Biochemist: The target is a DUF4142 domain-containing protein from Streptomyces: MREDAEILGVDIPNDAAEEQQQWVRDLENAQGEEFDKLFANVLRASHGKIFATIGEVRAATQNDLIRRHARQANQTVLDHMEVLEDTGLVDASTFQEVEKDVTPK

The starting design is a 71-residue minibinder: MPPSDRERVEAFAAMLDIAAKNPKDDEIIRIPLRRARERFPNPAEVLRELIRRLNNPRGRRLAREILAEIQ

Backbone model:
């Protein structure tokens, strides 16, 4: 929905377009295995941001339909983050901010 | 197609479906699709496989466009 795009824009107001342009340039310049790693890392990092943003939307809205969609979206985002992590291509720095209690894999 | 390339294409398709949820910037999808030409020995075969595997219509449409560019 277009509302989701606007929410993402509000969450990253000043540099969303510039940040996207930077990793587009980085992807254009990367070659071979470095490209595979970069693509996986960009997606994983953006999903961490999306997960947090959707959590904020769900906590802030009183619309039950939006809350249900937000829950479903975050489940999908979590599943995709696990797929990306399982590739072995995601940098360790992506995991360092918070200790995790769950069994990885 | 070698089995290791099939697994890479599978991961690639999953990553493209993820990227296709970004409504603003088609380049995040087009660039990885164009790179199939440099990353795989048979890029048309890879793009056809992606079209079959991709769930997101936007990603599928963009994959068809790139396939048409290389044929």

Structural biologist: All structures here, and all gains, losses and ties, are computed rather than measured.

Biochemist: True or false: tyrosine in place of the binder's Phe12 would cost it some binding.

Structural biologist: True, predicted binding is lost. Phe12, in the first helix, rests against target Phe39. The mutant cannot be placed reliably on the target, so no contacts explain the loss.

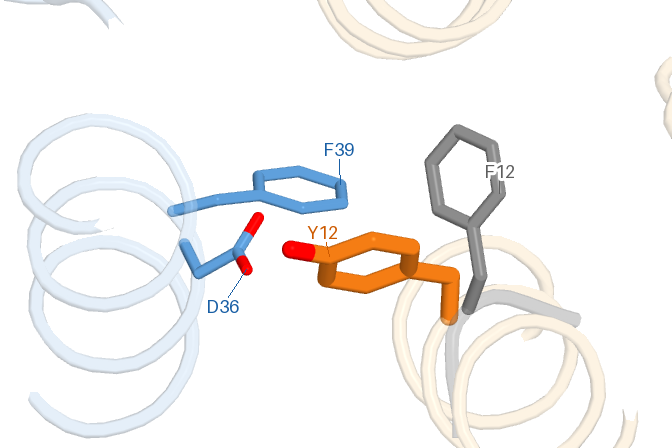
Tyrosine in place of Phe12, overlaid on the earlier pose near target Asp36 and Phe39, with the old side chain gray, the new orange and target residues blue. These views use one predicted model apiece and draw its polar contacts as dashes; the text follows the consensus of the predictions, so the two can differ.

Biochemist: Does valine in place of Ala19 tighten or loosen the modelled complex?

Structural biologist: It loosens it. Ala19, also in the first helix, grazes target Leu43. Branched valine may crowd that spot or suit the helix less, but the mutant's pose is uncertain.

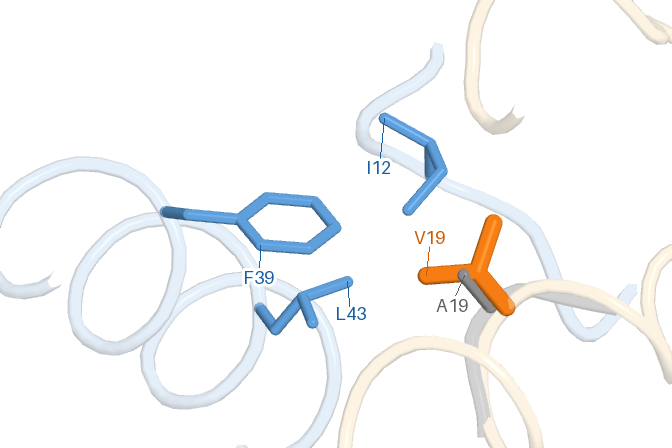
Valine in place of Ala19, near target Ile12, Phe39 and Leu43.

Biochemist: Does methionine in place of Phe12 enhance predicted affinity over the starting design?

Structural biologist: No, it is comparable, so the starting design stays. Methionine loses the contact with target Phe39, and binder Ile28 leaves target Trp23, suggesting these contacts contribute little at this stage.

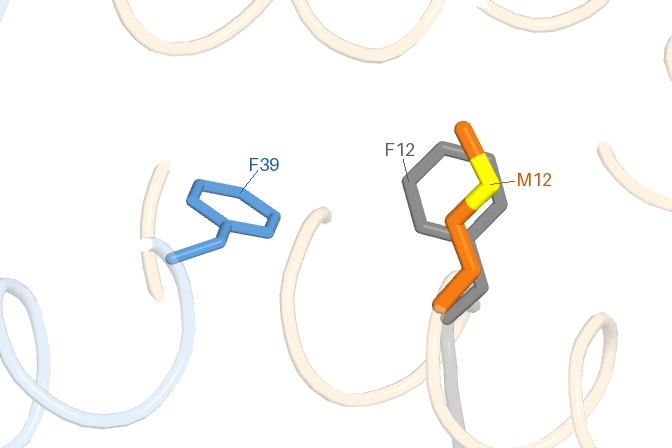
Methionine in place of Phe12, near target Phe39.

Biochemist: True or false: glutamate in place of Lys21 would weaken binding.

Structural biologist: False; predicted binding improves, and Glu21 is kept. This first-helix position brushes target Thr76 before, and Thr76 and His80 after. Reversing the charge may help, but such faint contacts don't explain the gain.

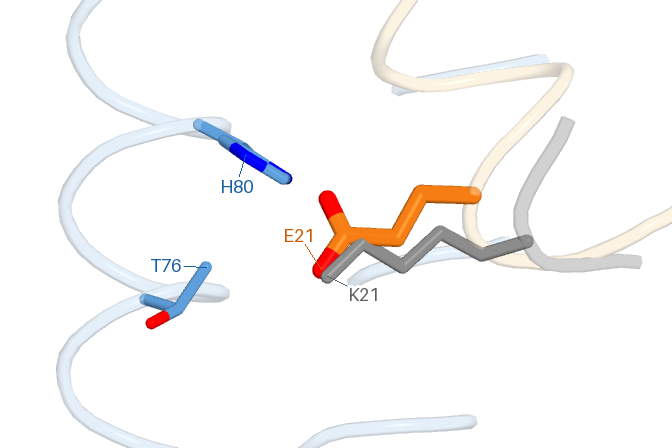
Glutamate in place of Lys21, near target Thr76 and His80.

Biochemist: Do tyrosine in place of Phe12 and phenylalanine in place of Asp25 together tighten or loosen the complex?

Structural biologist: They tighten the modelled complex, and both carry forward. In the binder's loop, Asp25 hydrogen-bonds to target Gln20 and Gln21, whereas Phe25 lies against target Gln20, Trp23, Leu43 and Ser46, plausibly burying greasy surface. Tyr12 keeps target Phe39, adds Phe35 and hydrogen-bonds to Asp36. Since tyrosine alone fares worse, any benefit from it may depend on Phe25.

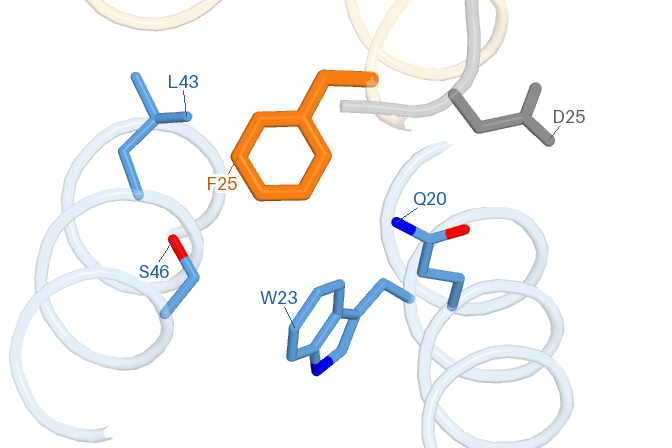
Phenylalanine in place of Asp25, with the old binder overlaid on the new pose, near target Gln20, Trp23, Leu43 and Ser46.

Biochemist: Does phenylalanine in place of Tyr12, with serine in place of Glu21, enhance affinity over the best design so far?

Structural biologist: No, predicted affinity is greatly diminished. Phe12 retains target Phe39 but loses Phe35 and the hydrogen bond to Asp36. Ser21, like glutamate, only skims target His80. The missing hydroxyl is a plausible cause, though either mutation could contribute.

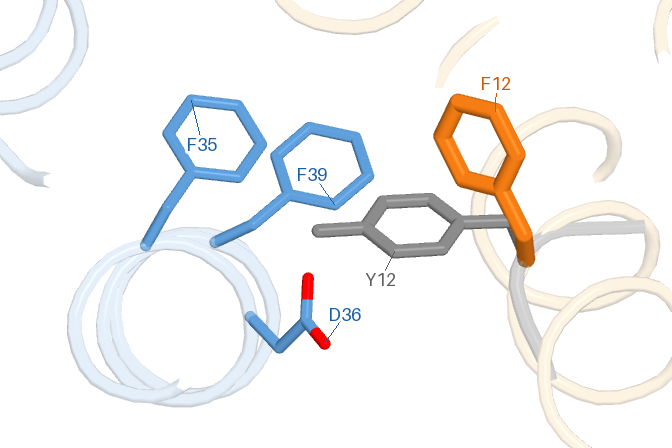
Phenylalanine in place of Tyr12, near target Phe35, Asp36 and Phe39.

Biochemist: True or false: phenylalanine in place of Lys24 would cost some binding.

Structural biologist: False; the mutant gains predicted binding and becomes the best design so far. In the loop, lysine grazes target Ile12 and Gln20, and phenylalanine only Gln20, which explains little. Binder Met15 newly reaches target Thr87, so the effect may be indirect.

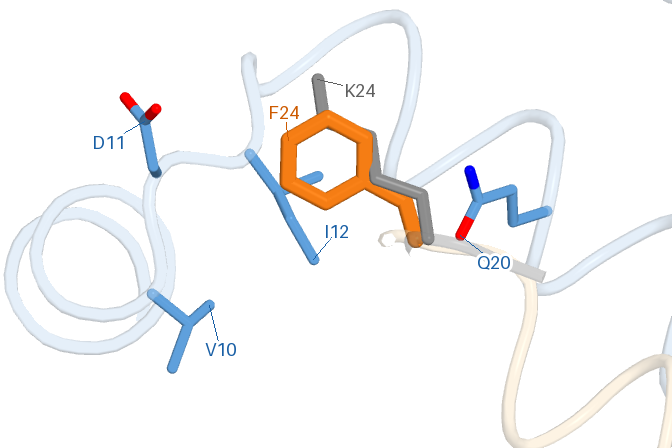
Phenylalanine in place of Lys24, near target Val10, Asp11, Ile12 and Gln20.

Biochemist: Does glutamate in place of Ile28 tighten or loosen the computed complex?

Structural biologist: It loosens it severely. Ile28, in the second helix, nestles against target Trp23, Leu27 and Phe39, a hydrophobic patch that probably rejects a charge. The binder shifts, and its glutamate meets target Gly55 and pairs with Arg58. The salt bridge from binder Arg8 to target Asp36 is among the losses.

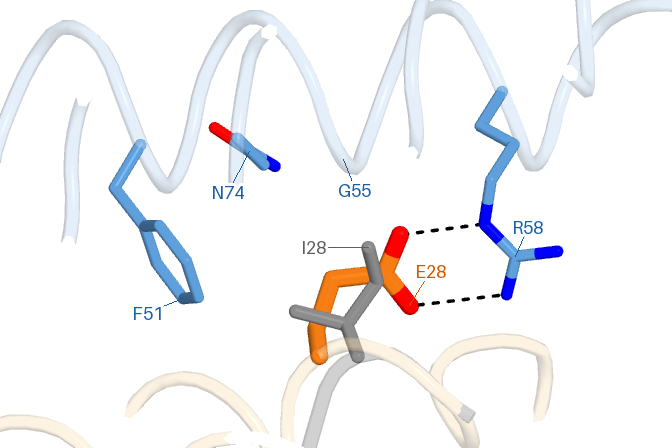
Glutamate in place of Ile28, with the old binder overlaid on the new pose, near target Phe51, Gly55, Arg58 and Asn74.

Biochemist: Is affinity enhanced with valine in place of Phe24 and alanine in place of Arg35?

Structural biologist: No, it is predicted to diminish. Arg35, in the second helix, hydrogen-bonds to the target backbone at Leu27, Glu28 and Ala30. Alanine keeps only the contact with target Phe35, while Val24 picks up target Ile12. The cost could come from either mutation.

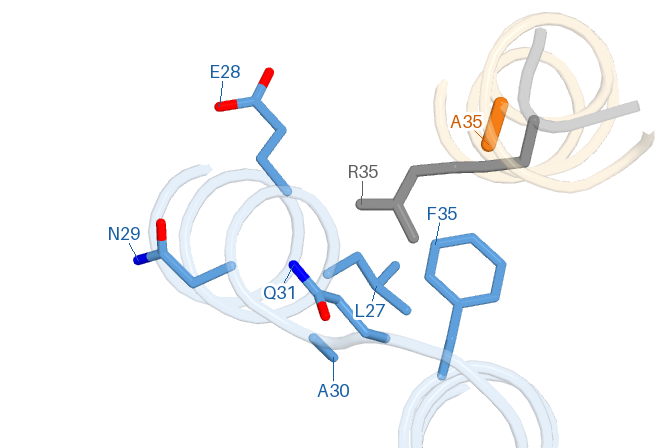
Alanine in place of Arg35, near target Leu27, Glu28, Ala30 and Phe35.

Biochemist: True or false: lysine in place of Ile31 would weaken binding.

Structural biologist: True, predicted binding falls sharply. From the second helix, Ile31 covers target Val24, Leu27 and Phe35. Lysine trades the first two for target Glu28, and binder Tyr12 and Met15 lose contacts too. A charge seems ill suited to this nonpolar surface.

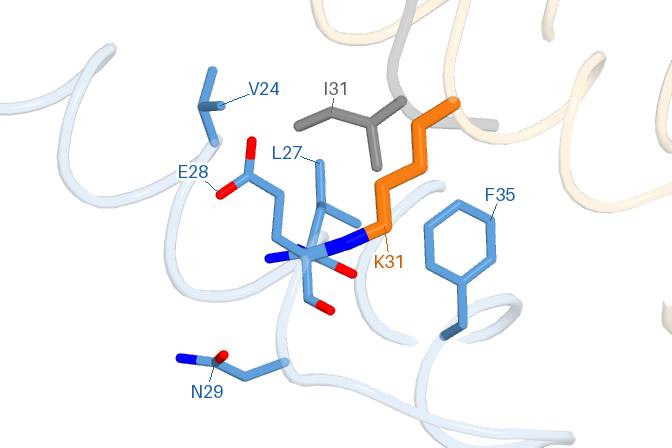
Lysine in place of Ile31, near target Val24, Leu27, Glu28 and Phe35.

Biochemist: Does methionine in place of Pro32 tighten or loosen the complex?

Structural biologist: Neither; modelled binding is about the same, and proline stays. Both side chains reach target Phe35 and Phe39 from the second helix. Binder Arg8 gains a salt bridge to target Glu33 while binder Tyr12 and Met15 shed contacts, changes that may cancel.

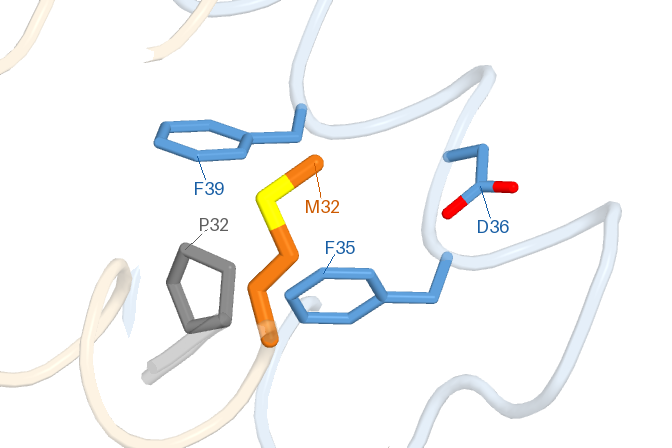
Methionine in place of Pro32, near target Phe35, Asp36 and Phe39.

Biochemist: Does leucine in place of Ile28 enhance predicted affinity?

Structural biologist: No, it is comparable, and isoleucine remains. Leucine holds target Trp23 and exchanges Leu27 and Phe39 for Gln20. Considering the glutamate mutant, hydrophobic character seems to matter more here than exact shape.

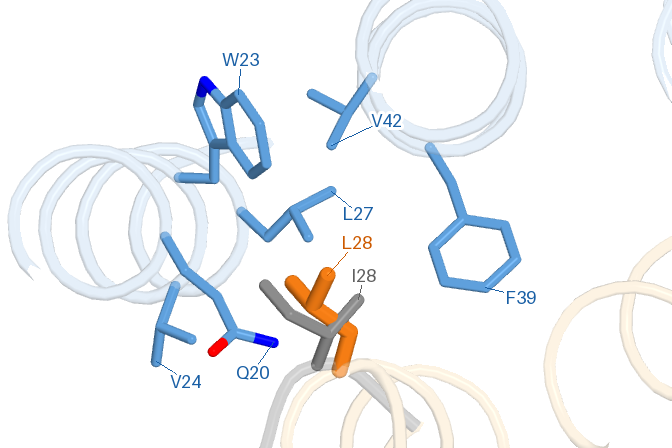
Leucine in place of Ile28, near target Gln20, Trp23, Leu27 and Phe39.

Biochemist: True or false: phenylalanine in place of Met15, with valine in place of Arg35, would cost some binding.

Structural biologist: True, and the predicted loss is large. Met15, in the first helix, fits among target Phe39, Ala40, Leu84, Thr87 and Leu89. A rigid ring may not fit there, and valine's side chain cannot replace arginine's hydrogen bonds. With paired mutations and no dependable pose, the cause stays open.

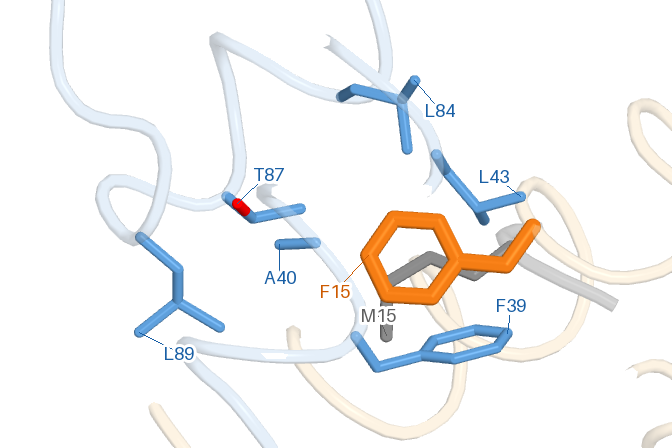
Phenylalanine in place of Met15, near target Phe39, Ala40, Leu84, Thr87 and Leu89.

Biochemist: Does lysine in place of Ala11 tighten or loosen the modelled complex?

Structural biologist: It tightens it, and Lys11 is kept. Alanine makes no lasting contact from this first-helix position. The longer lysine lies against target Thr87 and hydrogen-bonds to its backbone, which probably helps by extending the interface.

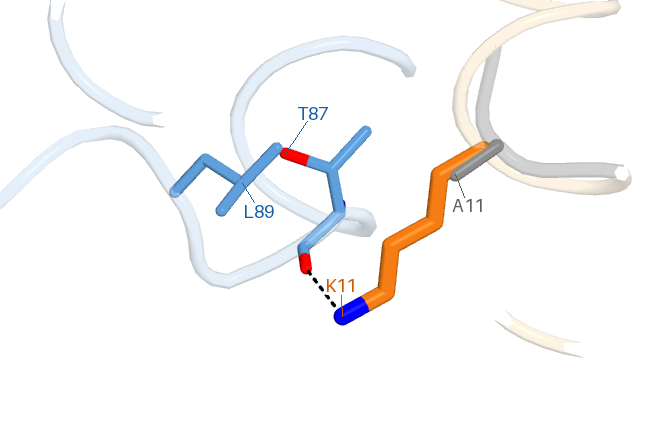
Lysine in place of Ala11, near target Thr87 and Leu89.

Biochemist: Does histidine in place of Arg39 enhance affinity over the best design so far?

Structural biologist: No, computed affinity is comparable, so arginine stays. At this second-helix position, histidine loses the salt bridge to target Asp36 but keeps the hydrogen bond to Gly32's backbone and meets Phe35. That salt bridge appears replaceable.

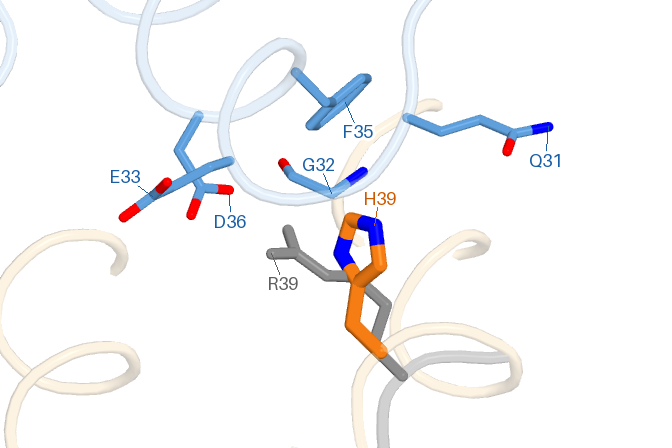
Histidine in place of Arg39, near target Gly32, Phe35 and Asp36.

Biochemist: True or false: threonine in place of Phe25 would reduce binding.

Structural biologist: True, predicted binding drops. The ring's contacts with target Trp23, Leu43 and Ser46 give way to a backbone hydrogen bond to Gln20. Neighboring binder residues gain contacts, apparently without making up for the ring. This supports a role for Phe25 in the earlier paired gain.

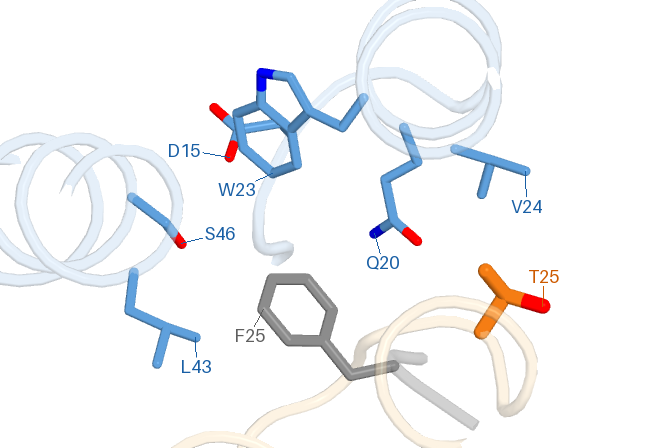
Threonine in place of Phe25, near target Gln20, Trp23, Leu43 and Ser46.

Biochemist: Does glutamine in place of Arg35 tighten or loosen the complex?

Structural biologist: Neither; modelled binding is about the same, and arginine is retained. Glutamine still touches target Phe35 and hydrogen-bonds to Ala30's backbone, though not to Leu27 or Glu28. A positive charge seems unnecessary here.

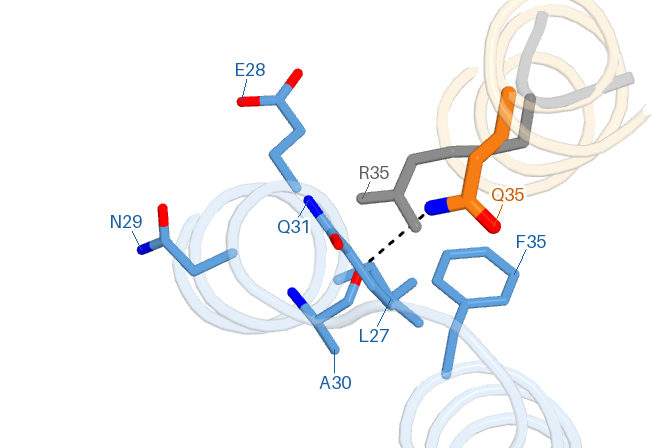
Glutamine in place of Arg35, near target Leu27, Glu28, Ala30 and Phe35.

Biochemist: Which design is best overall?

Structural biologist: The one carrying Lys11, Tyr12, Glu21, Phe24 and Phe25. Its interface is confidently modelled, and it is predicted to bind far better than the start: MPPSDRERVEKYAAMLDIAAENPFFDEIIRIPLRRARERFPNPAEVLRELIRRLNNPRGRRLAREILAEIQ

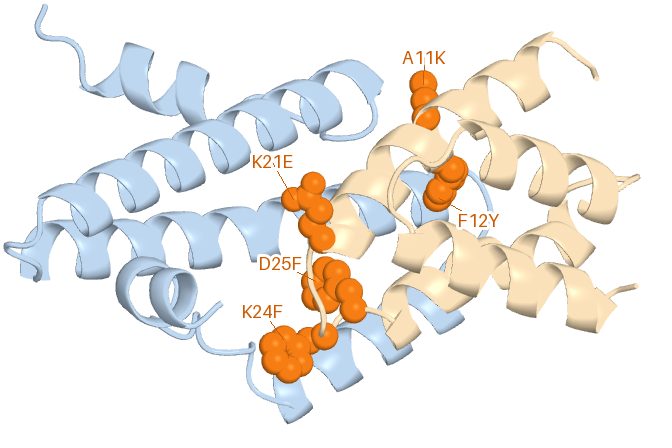
The final complex, with the target pale blue, the binder pale orange and side chains that differ from the start as orange spheres.

Biochemist: What does this target want from a binder?

Structural biologist: The predictions favor a hydrophobic center: flexible Met15 against target Phe39 and Leu84, aromatic Phe25 against target Trp23 and Leu43, and nonpolar binder residues 28, 31 and 32 over target Leu27, Phe35 and Phe39. Around it, they favor hydrogen bonds from binder Lys11 to target Thr87 and, with Phe25 present, from binder Tyr12 to target Asp36. The binder's Glu21 and Phe24 help for less clear reasons, while its positions 35 and 39 tolerate glutamine and histidine, respectively, which still bond to the target backbone.

On the binder, the predictions argue against glutamate at 28, lysine at 31, a small polar residue at 25, valine at 19 and, less certainly, a rigid ring at 15.